A serine caps the start of a short helix in the target, a MarR family winged helix-turn-helix transcriptional regulator from an unclassified Bartonella. That helix, a neighbouring loop and nearby strands form the site faced by a 116-residue nanobody. All structures and verdicts here come from computed predictions, with no affinity ever measured.

Target sequence: MPDRQGLLKKLQTTSRFLRTALAQELQKEGLYPGQDNVLLALSLKGELTLGQLAHELDVRPPTITKTILRLANQGFVEKNTSTEDQRQSFVSLTSKGLNIVNRLQTHLNAIEKTALNDVSNDEITILTELLQRIERNLA

Starting nanobody: QVQLQESGGGLVQAGGSLRLSCAASGNTSSIKVYGWYRQAPGKEREFVAGIDSKGTDYADSVKGRFTISRDNAKNTVYLQMNSLKPEDTAVYYCAAYRPGYRPAYWGQGTQVTVSS

A model of the two together, with the target as the first chain:
Amino acid sequence: MPDRQGLLKKLQTTSRFLRTALAQELQKEGLYPGQDNVLLALSLKGELTLGQLAHELDVRPPTITKTILRLANQGFVEKNTSTEDQRQSFVSLTSKGLNIVNRLQTHLNAIEKTALNDVSNDEITILTELLQRIERNLA
Amino acid sequence: QVQLQESGGGLVQAGGSLRLSCAASGNTSSIKVYGWYRQAPGKEREFVAGIDSKGTDYADSVKGRFTISRDNAKNTVYLQMNSLKPEDTAVYYCAAYRPGYRPAYWGQGTQVTVSS
Repeated sequence: MPDRQGLLKKLQTTSRFLRTALAQELQKEGLYPGQDNVLLALSLKGELTLGQLAHELDVRPPTITKTILRLANQGFVEKNTSTEDQRQSFVSLTSKGLNIVNRLQTHLNAIEKTALNDVSNDEITILTELLQRIERNLA
Repeated sequence: QVQLQESGGGLVQAGGSLRLSCAASGNTSSIKVYGWYRQAPGKEREFVAGIDSKGTDYADSVKGRFTISRDNAKNTVYLQMNSLKPEDTAVYYCAAYRPGYRPAYWGQGTQVTVSS
């Protein structure tokens, strides 16, 4: 019988290793933990409200507010009032934000290549499907 | 909707210059950020330059050689590329970012080839 507790523990350990590797690359760019997730979400989805960001990233509103303040002070994002609803503010990437997202994507790609060394395309396909199945079971 | 059309690509000798244009049409008054990206064969698409109301920014590999600018009257963004190198060879894409819950708009790309 496969060790199912050992597998779930391995998933947790692997996630922690990936997080540590990314944190080291963020430090090289002068970014704090959590800033990467906001920048990547904005890159993928465009403008988002603070509420949408908090929901998307599964973090509390004070945490996302502090993160956005830091990113804005660094010049990576800006808050804009909606032209459709002036009580609602959106967060979007600046040109400097677009640049740093590109650098983050390069770091993520490098981490991926390292992590998947000696892992075949067939193994990646199977692993991806299995992870998706586990995610659906836990949803 | 916003539509973007790049032009000005071509073949040029190393050390030469090219000027790319990105003509924007449609609902362009809402666009906040324009960017230029490039993709070389077998490589990921990468940021080259961006322009917004606060200014411009450049990838390290092109800083000092490339200049992004915007003509609001013509709804056109330019990329002046000087001192071109063979490693600048790529398809260059224009991107536009507007407010709302939408992904960026992309042009179809223009080929730039720098021969040694």

Numbering runs sequentially along each chain and follows no antibody scheme. The serine is target S95, and the nanobody's V33, D52 and D57 gather around it. Each step alters the parent sequence, meaning the best design up to that point.

## Step 1: V33D/G50D

What do two new aspartates, V33D in CDR1 and G50D in CDR2, do? They are predicted to impair binding severely. In the parent sequence, V33 rests against target S95 and G50 just grazes it, whereas the variant has no reliable pose. Burying two carboxylates without positive partners is a plausible cost, though their effects cannot be separated.

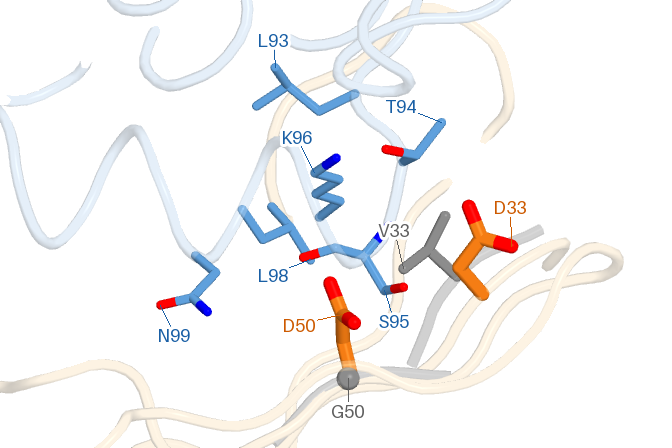
V33D/G50D laid onto the parent pose near target S95 and L98, with old side chains gray, new ones orange and target residues blue. These views use one predicted model apiece and draw its polar contacts as dashes; the discussion ignores those that don't recur across predictions.

## Step 2: D52Y/Y97I

How does the design fare with D52Y in CDR2 and Y97I in CDR3? The pair is expected to hurt badly, and no dependable complex emerges. Nanobody D52 had hydrogen-bonded to the backbone of target S95, while Y97 lay against target L98. Aspartate suits the exposed backbone NH groups at the start of a helix, which tyrosine may be too long to reach neatly.

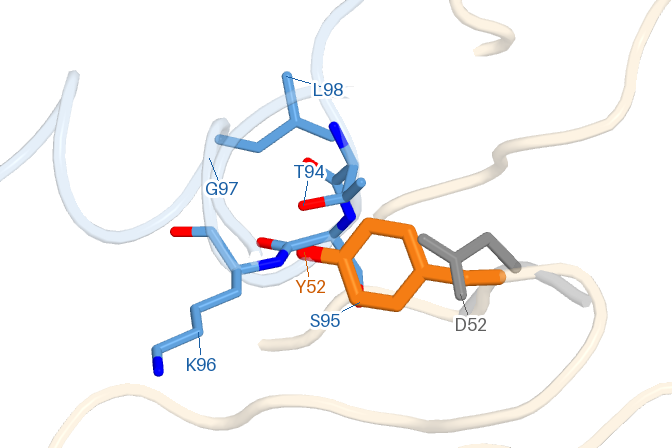
D52Y laid onto the parent pose beside target T94, S95 and K96.

## Step 3: D52G/Y58L/G100D

What follows from D52G/Y58L/G100D? Binding is predicted to diminish sharply, with the placement left uncertain. Glycine removes the carboxylate that met target S95. Nanobody Y58 and G100 had used their backbones to hydrogen-bond with target N99 and E47, respectively, and an aspartate at 100 may be repelled by that glutamate.

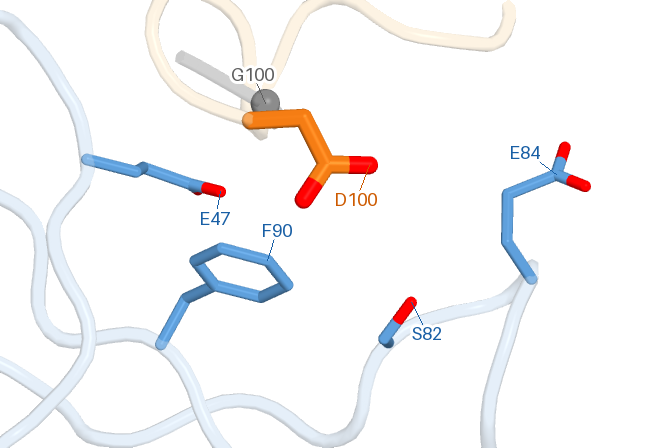
G100D laid onto the parent pose near target E47, E84 and F90.

## Step 4: D52L/Y101L/R102Q

Where does D52L/Y101L/R102Q leave the design? These substitutions are predicted to impair binding greatly, yielding no trustworthy pose. Leucine resembles aspartate in shape but cannot accept the hydrogen bond from target S95. CDR3 also gives up the Y101 ring that leaned on target Q52, along with the charge of R102, which brushed target K45 and G46.

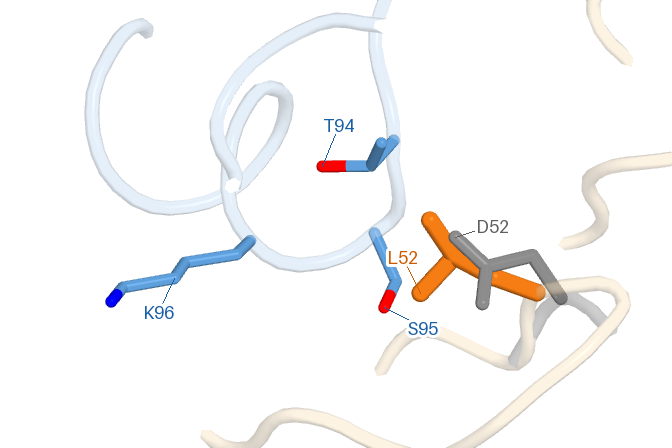
D52L laid onto the parent pose next to target T94, S95 and K96.

## Step 5: G50N/G100H

What happens when two glycines gain side chains through G50N/G100H? The change is expected to hurt a great deal, and the model cannot settle on a complex. Nanobody G50 lay close to target S95, and G100 was bonded backbone to backbone with target E47. Either spot may lack room, or may need glycine's unusual backbone freedom.

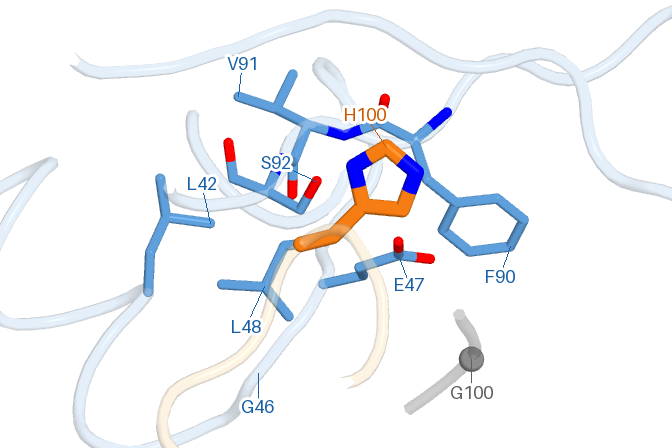
G100H laid onto the parent pose among target G46, E47 and L48.

## Step 6: K32F/D57S/Y101H

How does K32F/D57S/Y101H, with one substitution in each CDR, compare? Predicted binding stays about level. Nanobody position 32 trades a hydrogen bond to target N80 for ring packing on N80 and S92. S57 keeps the hydrogen bond to target N99 and the contact with S95, but no longer presses on K96 or N99. H101 leaves target Q52 and only skims K45 through E47. Gains and losses may cancel, so the parent sequence stays.

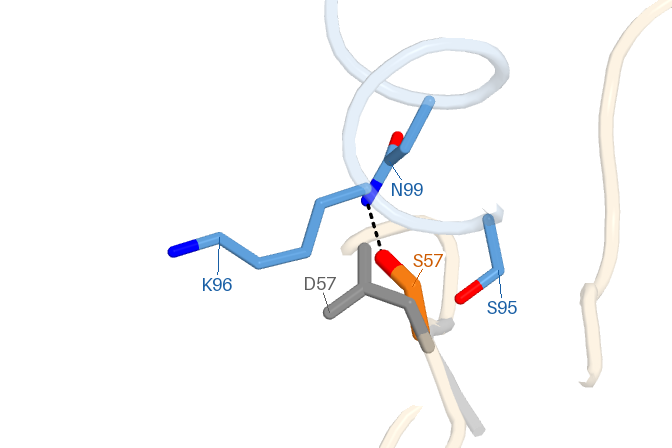
D57S beside target S95, K96 and N99.

## Step 7: G50I/Y97H/G100P

What is the effect of G50I/Y97H/G100P? The trio is predicted to diminish binding steeply, leaving no credible pose. Isoleucine adds bulk near target S95, and histidine offers target L98 a smaller, more polar ring. Proline has no backbone NH to donate, so it could disrupt the pairing of nanobody position 100 with target E47.

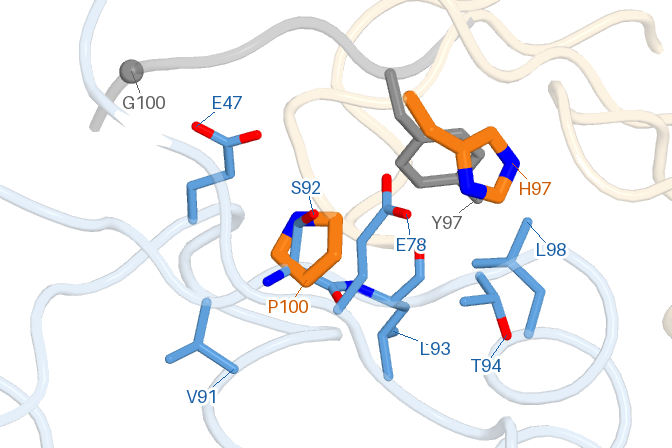
G100P and Y97H laid onto the parent pose near target E47 and L98.

## Step 8: I51L/D57S/Y97F

How do I51L/D57S/Y97F behave together? They are predicted to impair binding heavily, and the placement becomes unreliable. D57S was compatible with a defined interface in step 6, so suspicion falls on the other two. Nanobody I51 hardly reached target S95 but may support CDR2. Phenylalanine keeps a ring for target L98 while dropping the hydroxyl, a loss that the parent's contacts do not show to be costly.

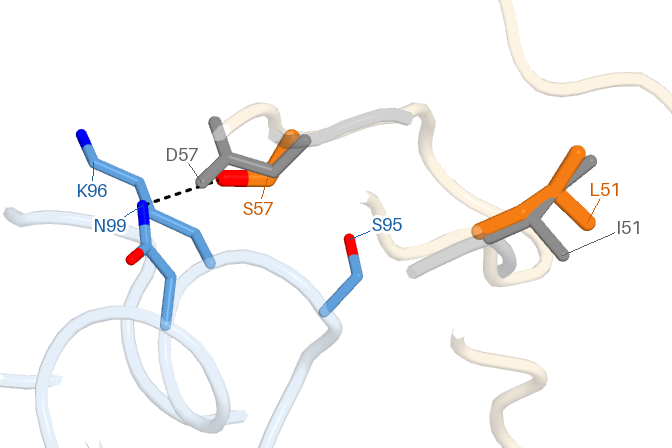
D57S and I51L near target S95, K96 and N99.

## Step 9: D57S/P99R/P103G

What comes of D57S/P99R/P103G? This combination is predicted to improve binding, and it becomes the parent sequence. Nanobody S57 retains the hydrogen bond and packing with target N99. R99, like the proline before it, only grazes target E47, and the light touch of position 103 shifts from target L44 and K45 to K45 and G46.

These contacts explain little. Removing two prolines may let CDR3 settle differently, and the added positive charge may suit E47, but no single substitution can claim the gain.

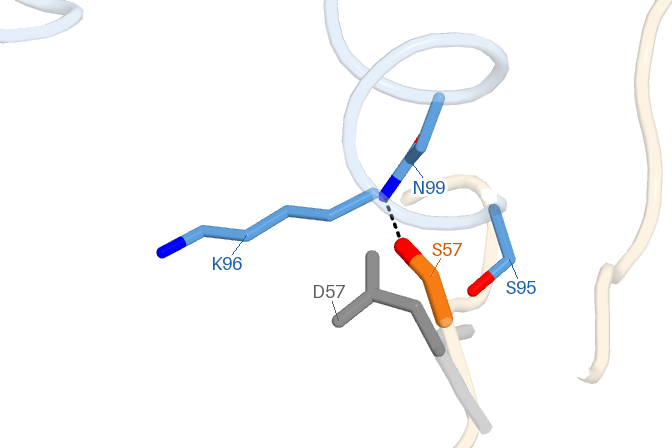
D57S facing target S95, K96 and N99.

## Step 10: R98D/G103Y

How does the new parent sequence respond to R98D/G103Y in CDR3? The pair is expected to hurt severely, with no convincing complex. Nanobody R98 had no lasting target contact, and G103 merely brushed target K45 and G46. With so little direct contact at stake, a disturbed loop shape is a reasonable guess.

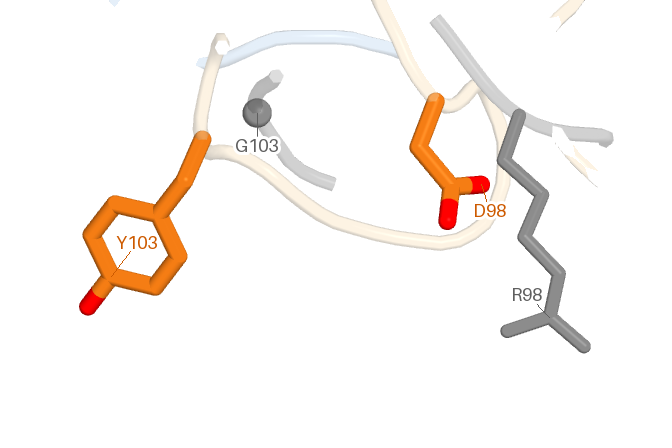
G103Y and R98D, with no target residue near enough to be drawn.

## Step 11: D52E/S57A/Y58F

What do the small chemical changes of D52E/S57A/Y58F amount to? A large drop in binding is predicted, and the pose is no longer dependable. In this parent, D52 hydrogen-bonds to both the backbone and side chain of target S95, while S57 and the Y58 backbone bond to target N99. Alanine loses the serine hydroxyl. Glutamate keeps the charge of D52, but its extra carbon may overshoot the helix start.

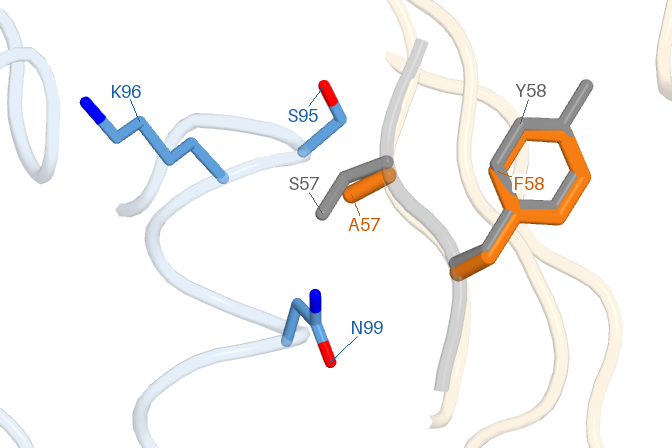
S57A and Y58F laid onto the parent pose near target S95, K96 and N99.

## Step 12: Y97N/G103V

And what of Y97N/G103V, at the two ends of CDR3? It is predicted to diminish binding drastically, giving no firm placement. Asparagine cannot match the broad ring that covered target L98, and branched valine may constrain the loop near target K45 and G46. Every replacement of nanobody Y97 so far has accompanied a large loss, though always alongside other substitutions.

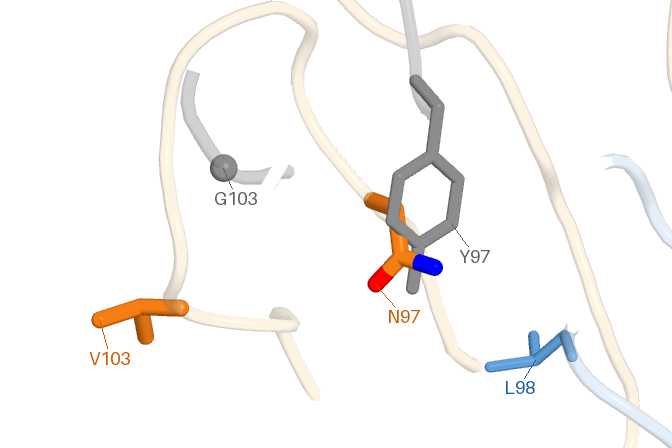
Y97N and G103V, with target L98 nearby.

## Step 13: Y58P/R99L/Y101F

Which way does Y58P/R99L/Y101F move the design? It is expected to make little difference, so the parent sequence is kept. Nanobody P58 preserves the backbone hydrogen bond to target N99, suggesting that the tyrosine ring is dispensable. L99 packs on target N80, and F101 remains barely in touch with E47. Elsewhere, nanobody V33 gains contact with target L98, while S57 swaps its bond to N99 for bonds to S95 and the K96 backbone.

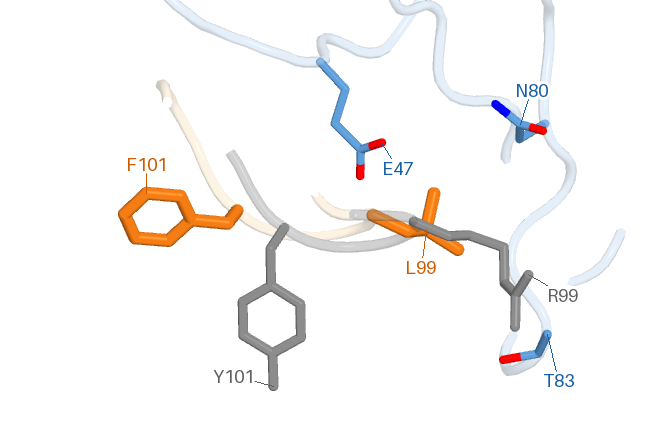
R99L and Y101F near target E47, N80 and T83.

## Step 14: S30G/K32F

What does S30G/K32F in CDR1 bring? It is predicted to boost binding substantially, and both substitutions are carried forward. Nanobody K32 had formed salt bridges with target E47 and E78 and a hydrogen bond to S92, whereas F32 lies against E47 and S92. Nanobody K54 now pairs with E78, V33 exchanges contact with T94 for L98, and S57 reaches K96, although G100 loses a backbone bond to E47.

Exposed salt bridges often contribute little, so ring packing may be a good trade. Yet K32F was also part of the neutral step 6. The different background may matter, as may G30, which makes no steady contact but could relax the loop.

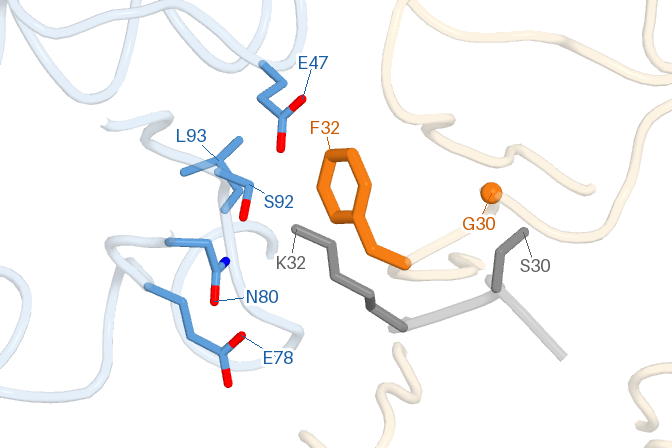
K32F and S30G, with target E47, E78 and S92.

## Step 15: G35L/R102K

How does G35L/R102K play out? It is predicted to impair binding. Nanobody L35 gains packing on target L98. However, R102 had hydrogen-bonded to the target's E47 backbone and Q52 while resting on L48, and lysine makes only glancing contacts. The F32 contact with E47, a D52 bond to S95 and the K54 salt bridge also disappear. Lysine lacks arginine's spread of donors, but the added bulk at 35 could equally be shifting the interface.

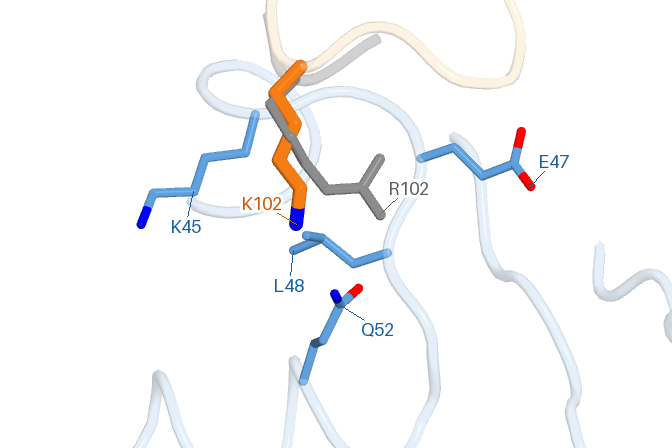
R102K near target K45, E47, L48 and Q52.

## Step 16: F32D/Y34V

What results from F32D/Y34V in CDR1? The pair is expected to hurt considerably. In place of a ring lying on target E47 and S92, D32 brings a negative charge close to target E78, a likely repulsion. V34 loses the tyrosine's faint touch on target L98. Nanobody Y97 also lets go of target S43, and S57 of S95, while V33 and G100 regain their contacts with T94 and E47.

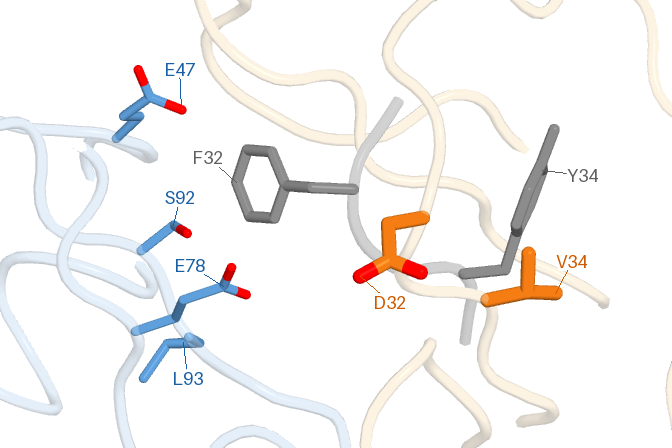
F32D and Y34V near target E47, E78 and S92.

## Step 17: G55V/A59I

What do two larger side chains in CDR2, G55V/A59I, do? They are predicted to diminish binding. Nanobody V55 keeps the backbone hydrogen bond to target S95, and I59 only brushes N99 and N102. The visible loss is in CDR3, where R102 drops its bonds to the target's E47 backbone and Q52. The local contacts do not explain this, though a slight tilt of the nanobody could.

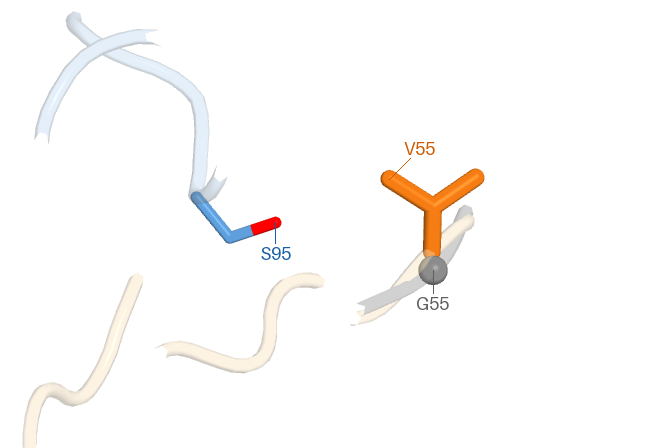
G55V beside target S95.

## Step 18: F32W/S57A/R102E

Where does F32W/S57A/R102E land? It is expected neither to help nor to hurt appreciably, and the parent sequence stands. Nanobody W32 extends the ring packing to target G46 and hydrogen-bonds to the L93 backbone. A57 still rests on target S95 and K96 but cannot bond to N99. E102 abandons the arginine's contacts for a salt bridge with target K45, and framework E44 gains a hydrogen bond to target N109. The new contacts plausibly offset the lost ones.

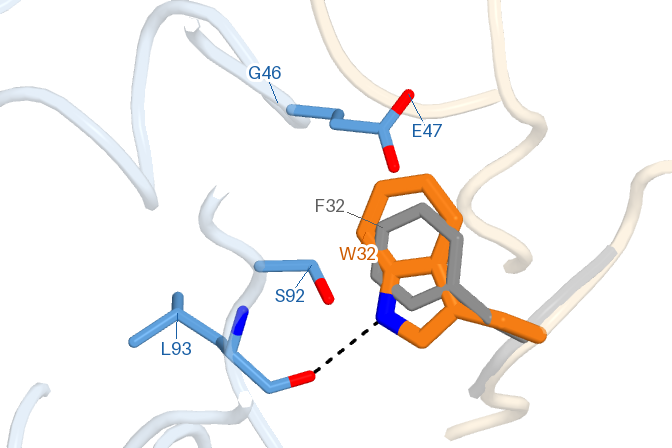
F32W against target G46, E47, S92 and L93.

## What the predictions favor

The best design is the one from step 14. It carries S30G/K32F/D57S/P99R/P103G and is predicted to bind far better than the start, with a confidently modelled interface.

Final nanobody: QVQLQESGGGLVQAGGSLRLSCAASGNTSGIFVYGWYRQAPGKEREFVAGIDSKGTSYADSVKGRFTISRDNAKNTVYLQMNSLKPEDTAVYYCAAYRRGYRGAYWGQGTQVTVSS

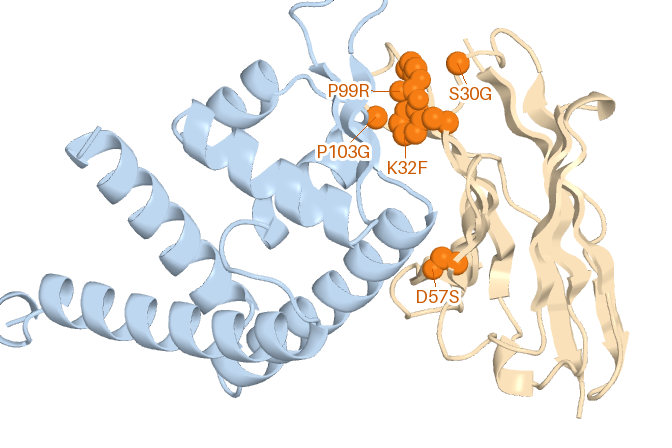
The whole final complex, with the target pale blue, the nanobody pale orange and side chains that differ from the start as orange spheres.

Along the target helix, the predictions favor aspartate at nanobody position 52 to meet S95, a small residue at 57, and backbone bonds from 55 and 58 to S95 and N99. Nanobody V33, F47 and Y97 cover the hydrophobic target L98, with Y97 also bonding to the S43 backbone. Framework D60 pairs with target R103.

Around the acidic target residues E47 and E78, they favor an aromatic ring at nanobody position 32, with R99 and K54 supplying opposite charges. Nanobody R102 hydrogen-bonds to the target's E47 backbone and Q52, although glutamate there can find K45 instead. G103 pairs its backbone with that of K45.

The predictions argue against negative charge at nanobody positions 32 and 33, replacing D52 or Y97, adding side chains at G50 or G100, and placing tyrosine or valine at 103. Because every step combines substitutions, these cautions rest on the company each one keeps, and are firmest where the pattern repeats.